# Designing a minibinder against SAP18

This site on the histone deacetylase complex subunit SAP18 from Tieghemiomyces parasiticus poses a mixed chemical problem. An exposed strand edge offers backbone hydrogen bonds, a neighbouring helix mixes nonpolar side chains with glutamates, and a charged loop lies near a tryptophan. A binder has to cover the greasy parts without stranding the polar ones.

Target sequence: MAANTKQYDDSAFLQSAVDRERSTPFLLRIFYNFGSNNALSKYNARRQNLPNELQVYTWRDATLKEIASLIQEVVKEARSPTATLRFHLVYPNPLLNQYSEKPLGTVVNGAVSPSDKLTLADCRLVIGDFLDVAILTGAVDTRSHSQSPDSPQSDHNSDSEHQAKKPRRDV

Starting 68-residue binder: GRRVRIRVNIRDDGRVSILVVVTDDDSGPPRILHLPNVPREQALRALERILEEDPDAEFAAAALEVLR

Predicted structure:
């Protein structure tokens, strides 16, 4: 296995500094999907099939955590306490005359993640690029790992307090 | 129908945070304007600029009205 180890330069991180007092926010198109990121082929298809879209006016110093909070304003599944939002950058690649993608990081609800503080500028997002976001809710499939048919399921009679509140009893 | 939701928070130091969410039942994508923790004067300038450049900037006009 050949690992590419790059010595990073601290000056690259300074490019994330944006003066919001002097710049106008830009329009960012975000495409999201449940369970997985959208396949790159959906961006490259002649009939684009990306039904889950969100448009945000923001700055390049917005963090992935900030963007996650904006997604949560309109996507209820993203508000789940167990949700993870997985960010990819989608950008035009002129050599291939197609879109290409690059993983950026994850934001985990209820936790601190290293990617929380990454800005769009840190990600090298250019105006016109897209974000693709997978919304992953719930735990990994731990409960179904056993696939045991003897899972304890209570066929309990409903508690009478709930039934006493039903107003439609005289039919 | 089109729905506009606006949240404005004005801090003691004169900075503002503005969140505007526009949703449309006609299957258009939701639009969000997010101006977090900026000087009030910059928020006014940004909203005015967006109103000048974006043909659907009625939400920016609504945010201006609230901020003023």
């Amino acid at each position: 296995m050949a690992a590419n180890t790059k010595q990073y330069d601290d000056s690259a991180f300074l490019q994330s500094a944006v003066d919001r007092e002097r710049s106008t926010p830009f329009l960012l198109r975000i495409f999201y999907n449940f369970g997985s990121n959208n396949a790159l082929s959906k961006y490259n298809a002649r009939r684009q099939n990306l039904p889950n879209e969100l448009q945000v006016y923001t700055w390049r110093d917005a963090t992935l955590k900030e963007i996650a909070s904006l997604i949560q304003e309109v996507v209820k599944e993203a508000r789940s306490p167990t949700a993870t939002l997985r960010f990819h950058l989608v950008y035009p690649n002129p050599l291939l005359n197609q879109y290409s993608e690059k993983p950026l990081g994850t934001v985990v609800n209820g936790a601190v993640s290293p990617s929380d503080k990454l800005t769009l500028a840190d990600c090298r997002l250019v105006i016109g690029d897209f974000l693709d976001v997978a919304i992953l809710t719930g735990a990994v499939d731990t409960r179904s790992h056993s696939q045991s048919p003897d899972s304890p399921q209570s066929d309990h009679n409903s508690d009478s307090e709930h039934q006493a509140k039903k107003p439609r009893r005289d039919v | 129908g089109r729905r506009v939701r606006i949240r404005v928070n004005i801090r003691d130091d004169g900075r503002v945070s503005i969140l505007v969410v526009v949703t449309d039942d006609d299957s258009g994508p939701p639009r969000i304007l997010h101006l977090p923790n900026v000087p009030r004067e910059q928020a006014l300038r940004a909203l005015e600029r967006i109103l000048e450049e974006d043909p659907d900037a009625e939400f920016a006009a609504a945010a201006l009205e609230v901020l003023r």

All structures and binding effects here are model predictions, not experimental findings.

In the starting design, the binder's third strand pairs with target Q55 and Y57, its first helix meets the target loop from R20 to P25, and its arginines form salt bridges with target E21 and E73. Every mutation is in the binder, and each variant is compared with the current lead, initially the starting design.

## 1. P36->H + R49->Y + F59->Y

Binder P36 rests against target R20 and W59, with a backbone hydrogen bond to R20. Binder R49 lies on target T24, and binder F59 on target Y57. Introduced together, the mutations give a lower predicted affinity.

H36 has no steady contact, Y49 stays on T24, and Y59 only grazes Y57. Binder R31 gains a hydrogen bond to target Q55, while binder Q42 loses one to target S23. Losing the proline's contacts may matter, but no mutation is isolated.

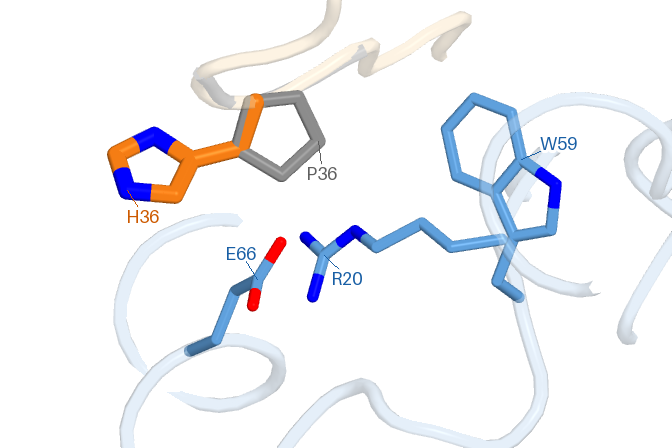
P36->H near target R20, W59 and E66, with the old side chain gray, the new one orange and target residues blue. Only one of the repeated predictions is pictured each time, with dashes for its possible hydrogen bonds; some don't hold up in repeat predictions, and the text doesn't count them.

## 2. H34->D

Binder H34 pairs its backbone with target Y57 and touches target E66 and L70. The computed affinity with H34->D comes out about level, and the lead stays.

D34 retains only the L70 contact, which suggests that the imidazole contributes little here.

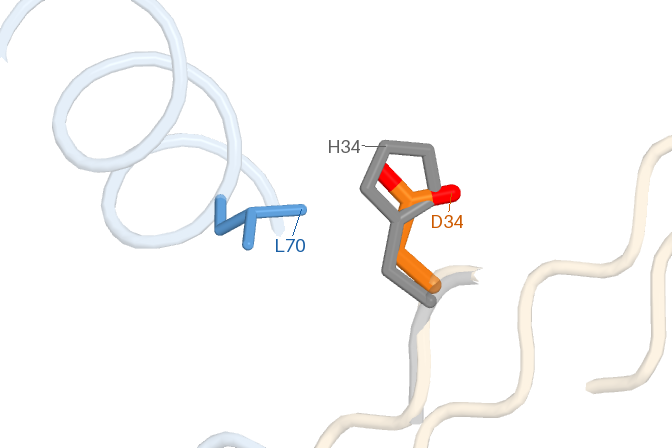
H34->D beside target L70.

## 3. V38->L

Binder V38, at the end of the third strand, sits against target R20 and W59. Provided V38->L is present, the binder's hold is predicted to tighten, and this variant becomes the current lead.

L38 has the same partners. Its longer side chain probably fits better against the indole and the aliphatic stretch of the arginine.

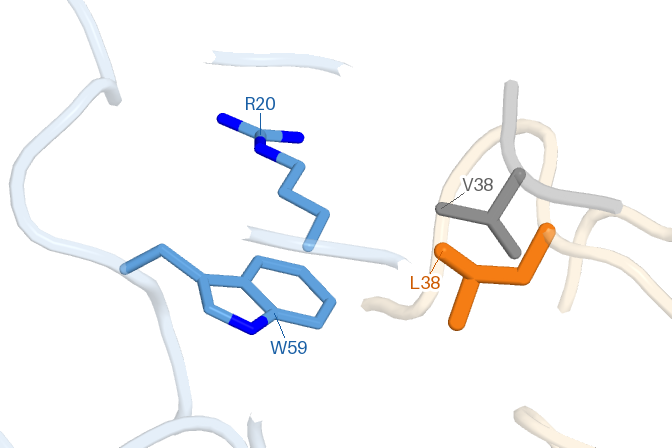
V38->L with target R20 and W59.

## 4. A46->G

Binder A46, in the first helix, lightly brushes target T24 and P25. When A46->G is applied, modelled binding weakens, so alanine stays.

G46 makes no steady contact. Removing the methyl group gives up a little packing, and glycine may also destabilize the helix.

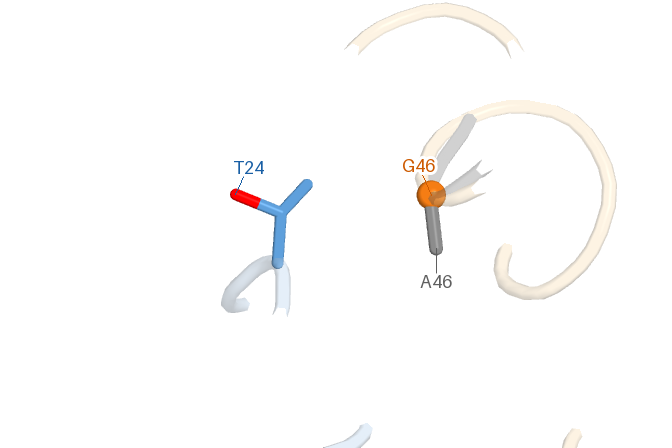
A46->G beside target T24.

## 5. R15->L + L33->H + R49->H

Binder R15 forms a salt bridge with target E21, while binder L33 and R49 lie against target Y57 and T24, respectively. Placed in the current lead, these mutations shift predicted binding sharply for the worse and are dropped.

No reliable bound arrangement emerges. The lost charge pair and a more polar neighbour for Y57 are plausible causes, though this variant cannot separate them.

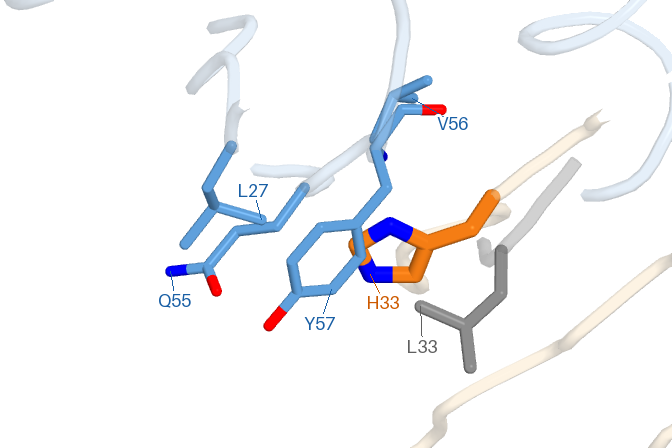
L33->H, overlaid on the earlier design's pose, with target L27, Q55, V56 and Y57.

## 6. R31->S + L38->Y + R45->H

Binder R31 skims target Q55 and Y57, binder L38 contacts target R20 and W59, and binder R45 just reaches target E21. If the binder takes on all three mutations, its engagement is expected to be severely impaired.

S31 still grazes Q55, and H45 has no steady partner. Y38 keeps both neighbours and adds a hydrogen bond to the R20 backbone. These contacts do not explain so large a loss.

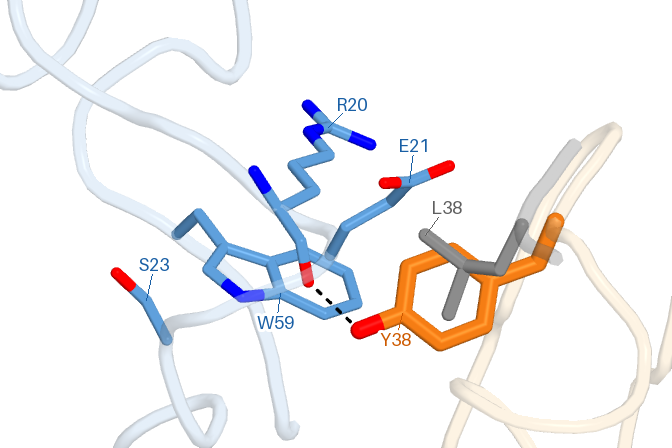
L38->Y with target R20, E21, S23 and W59.

## 7. A46->D

Binder A46 makes only light contact with target T24 and P25. Introduced into the binder, A46->D leaves predicted affinity about the same and is not carried forward.

D46 presses more fully on both residues. The added contact may be offset by the cost of partly burying a carboxylate.

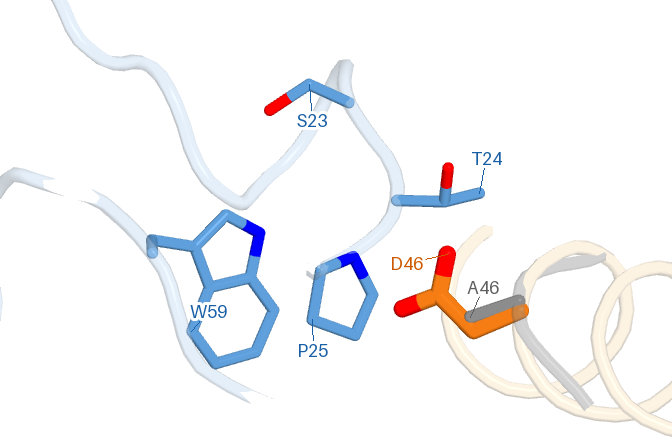
A46->D with target S23, T24, P25 and W59.

## 8. P30->A + L35->Y + R45->Y

Binder P30 pairs its backbone with target Q55 and touches target V74. Binder L35 leans on target W59, and binder R45 grazes target E21. The computed affinity for this combination is far below the lead's.

The binder cannot be placed with confidence. Alanine may loosen the entry to the pairing strand, or tyrosine may crowd W59, but neither is tested alone.

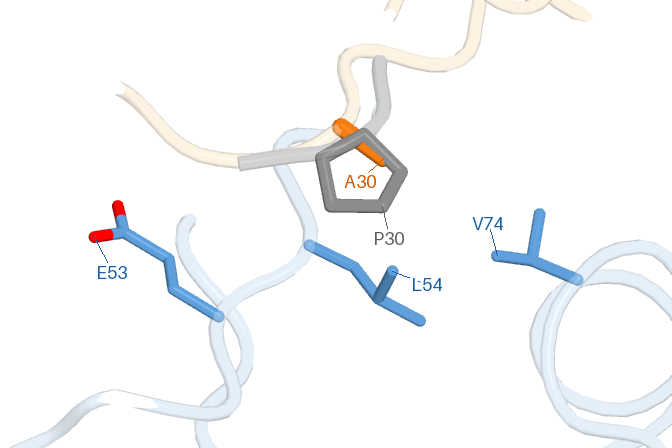
P30->A with target E53, L54 and V74.

## 9. I32->F + L35->I + P36->V

Binder I32 pairs its backbone with target Q55 and Y57 and sets its side chain against target V56, L70 and V74. Binder L35 and P36 both touch target W59. With these mutations present, the predicted hold loosens drastically.

There is no dependable pose. All three replacements are nonpolar, so the strand seems to need the right shapes as well as hydrophobicity.

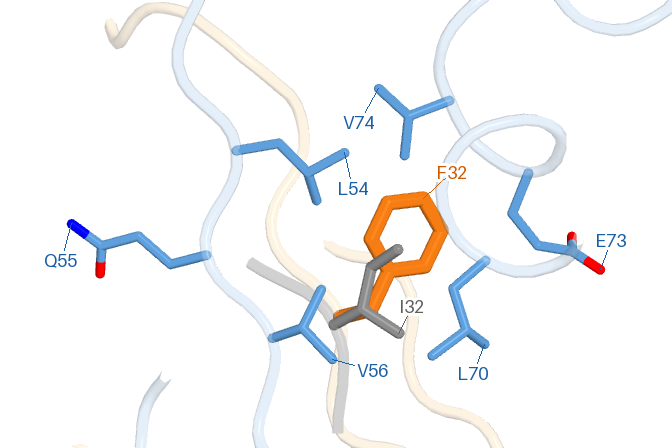
I32->F, overlaid on the earlier design's pose, with target L54, V56, L70 and V74.

## 10. H34->N

In the current lead, binder H34 touches only target L70. When H34->N is applied, modelled binding persists essentially unchanged, and histidine stays.

N34 also meets L70. As with aspartate, a smaller polar side chain appears sufficient.

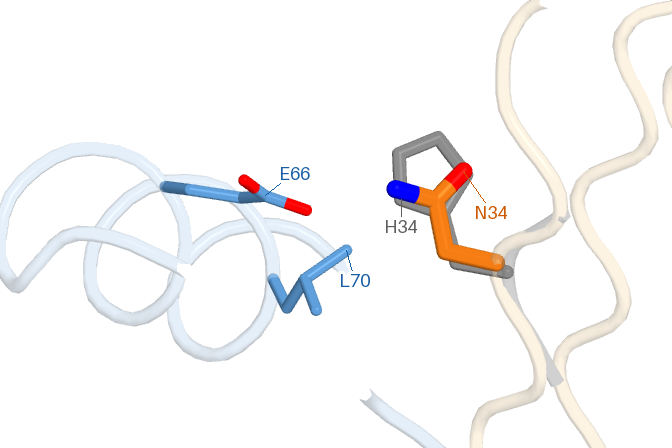
H34->N with target E66 and L70.

## 11. I32->H + P36->D + Q42->K

Binder I32 sits among target V56, L70 and V74, and binder P36 against target W59. Binder Q42 hydrogen-bonds to the backbone of target R20 and S23 and touches target E21. Placed in the lead, the mutations shift predicted binding very unfavorably.

No convincing complex forms in the model. Two nonpolar contacts become polar while an amide is removed, and any of these changes could contribute.

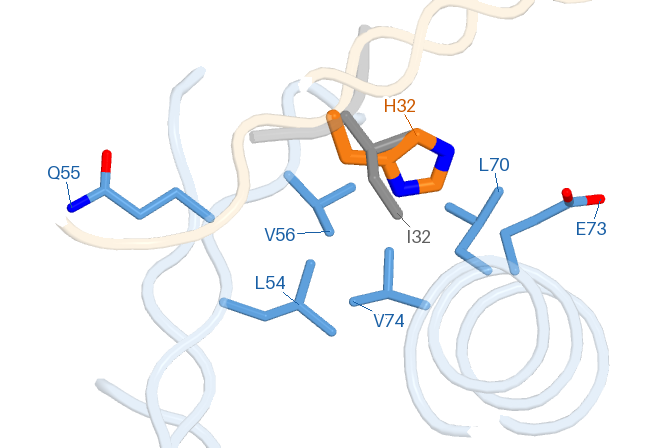
I32->H, overlaid on the earlier design's pose, with target L54, V56, L70 and V74.

## 12. I32->D

Binder I32 combines strand pairing with side-chain contact to target V56, L70 and V74. If the binder takes on I32->D, its predicted engagement is badly impaired, and isoleucine stays.

This mutation alone abolishes a reliable pose. A carboxylate is costly to bury among aliphatic residues, and aspartate favors strands much less than isoleucine does. A need for a well-fitting aliphatic group would also agree with variants 9 and 11.

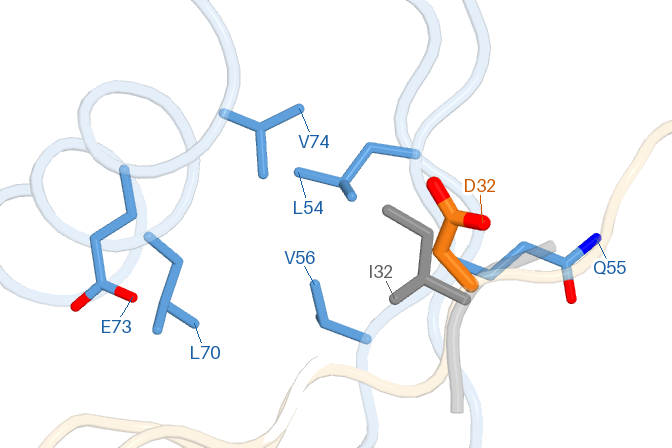
I32->D with target L54, V56, L70 and V74.

## 13. R15->F

Binder R15 reaches from the second strand to pair with target E21. Introduced into the binder, R15->F compromises predicted affinity and is dropped.

F15 finds no steady partner, and binder I32 loses contact with target V56. The missing salt bridge is the likely cause, and may also contribute to the loss in variant 5.

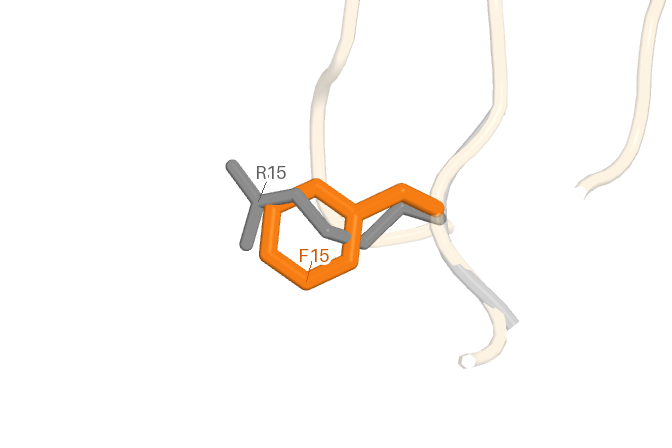
R15->F, with no target residue close enough to be drawn.

## 14. R31->Q + A46->F + R49->K

Binder R31 brushes target Q55 and Y57, binder A46 brushes target T24 and P25, and binder R49 rests on T24. The computed affinity of this variant is down, so the lead stands.

Q31 hydrogen-bonds to Q55, F46 spreads across target R20, S23, T24, P25 and W59, and K49 scarcely reaches T24. The ring may crowd the loop, or the lighter contact at 49 may count. Added contact evidently does not guarantee a gain.

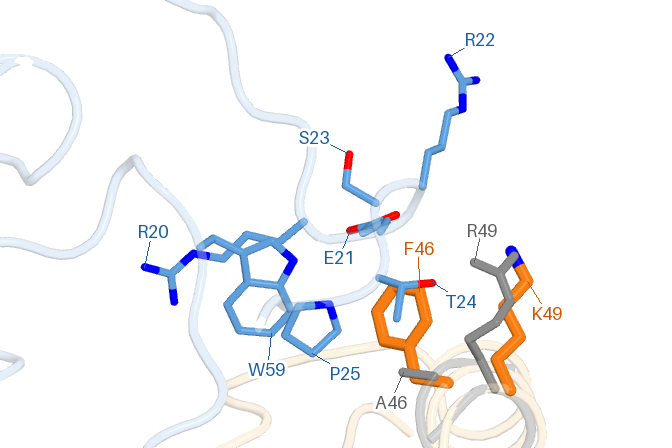
A46->F + R49->K with the target loop from R20 to P25 and target W59.

## 15. Q42->K

Binder Q42 hydrogen-bonds to the backbone of target R20 and S23 while touching target E21. With Q42->K present, the hold is predicted to loosen, and glutamine stays.

K42 still touches E21 but loses the hydrogen bonds and forms no salt bridge. The amide, which can both donate and accept, probably suits this loop backbone better than a positive charge.

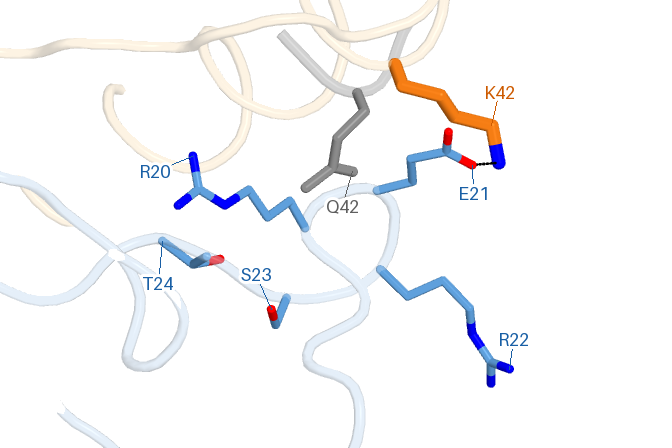
Q42->K with target R20, E21, R22, S23 and T24.

## 16. F59->W

Binder F59, in the second helix, has no steady target contact in the current lead. When F59->W is applied, modelled binding strengthens, and this variant becomes the lead.

Binder W59 settles against target Y57, and binder R31 gains contact with target L27 and a hydrogen bond to target Q55. The larger indole probably spans a gap that phenylalanine, and tyrosine in variant 1, bridge poorly.

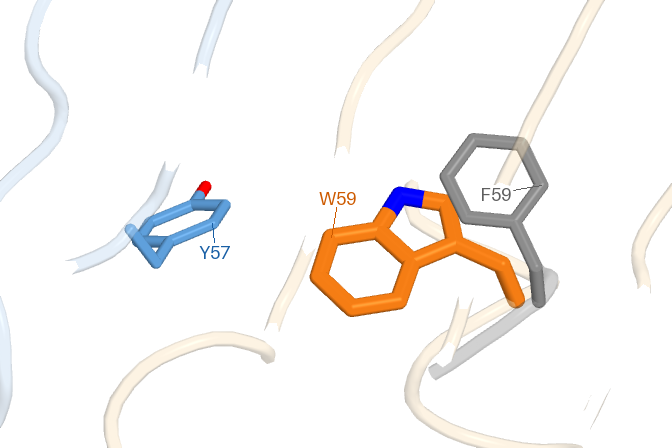
F59->W in the binder beside target Y57.

## 17. R31->Q

Binder R31 now lies along target L27, Q55 and Y57 and hydrogen-bonds to Q55. Placed in the current lead, R31->Q leaves predicted binding about where it was and is not kept.

Q31 preserves the hydrogen bond without the packing, so the arginine's charge and reach seem dispensable in this background.

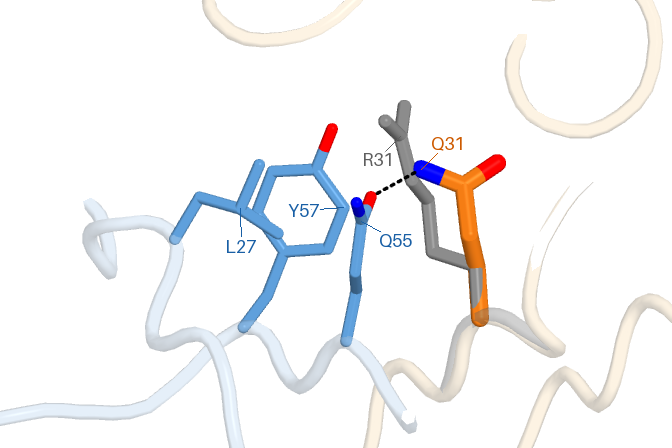
R31->Q with target L27, Q55 and Y57.

## 18. V4->I + G28->A + R49->H

Binder V4 and G28 make no steady target contact, and binder R49 rests on target T24. If the binder takes on these mutations, its engagement is expected to be enhanced, and all three are carried forward.

I4 and A28 remain out of contact, H49 stays on T24, and binder R31 adds a hydrogen bond to target Y57. Better internal packing or a stiffer loop could help, but no single mutation can be credited.

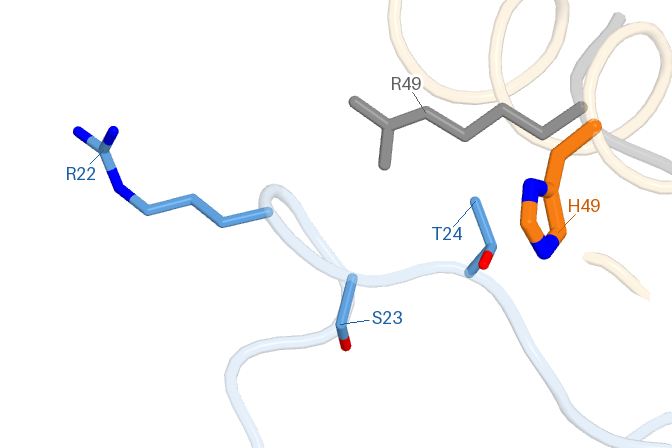
R49->H with target R22, S23 and T24.

## The final design

The best design carries V4->I + G28->A + V38->L + R49->H + F59->W. It is predicted to bind far better than the start, with a confidently modelled interface.

Final sequence: GRRIRIRVNIRDDGRVSILVVVTDDDSAPPRILHLPNLPREQALRALEHILEEDPDAEWAAAALEVLR

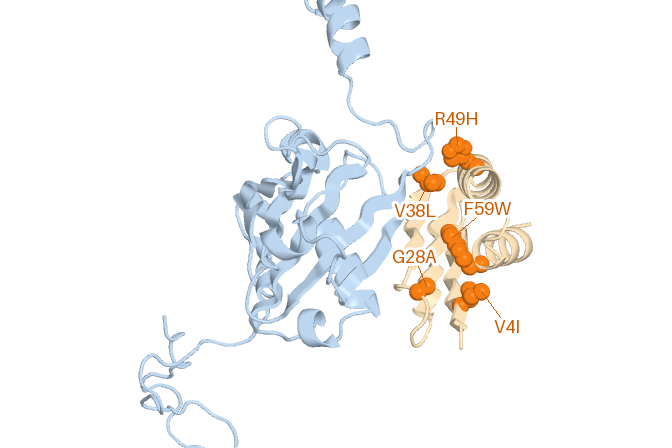
The final complex, with the target pale blue, the binder pale orange and side chains that differ from the start as orange spheres.

## What this target wants

The predictions favor a binder strand paired with target Q55 and Y57, with isoleucine at binder position 32 against target V56, L70 and V74. Nonpolar side chains cover the target's aromatics: leucine at 38 against target R20 and W59, and tryptophan at 59 against target Y57. Binder P30, L33, L35 and P36 are prudent to keep, although they are changed only in combinations.

At the target loop, the predictions favor binder R15 for its salt bridge to E21 and binder Q42 for its hydrogen bonds to the backbone. Binder R5 pairs with target E73 but is untested. There is more latitude at binder positions 31 (arginine or glutamine), 34 (histidine, aspartate or asparagine) and 46 (alanine or aspartate).

The mutations to avoid, on these predictions, put a carboxylate at 32, remove the charge at 15, swap the amide at 42 for lysine, or leave glycine at 46. Changing several residues of the pairing strand at once also fares badly.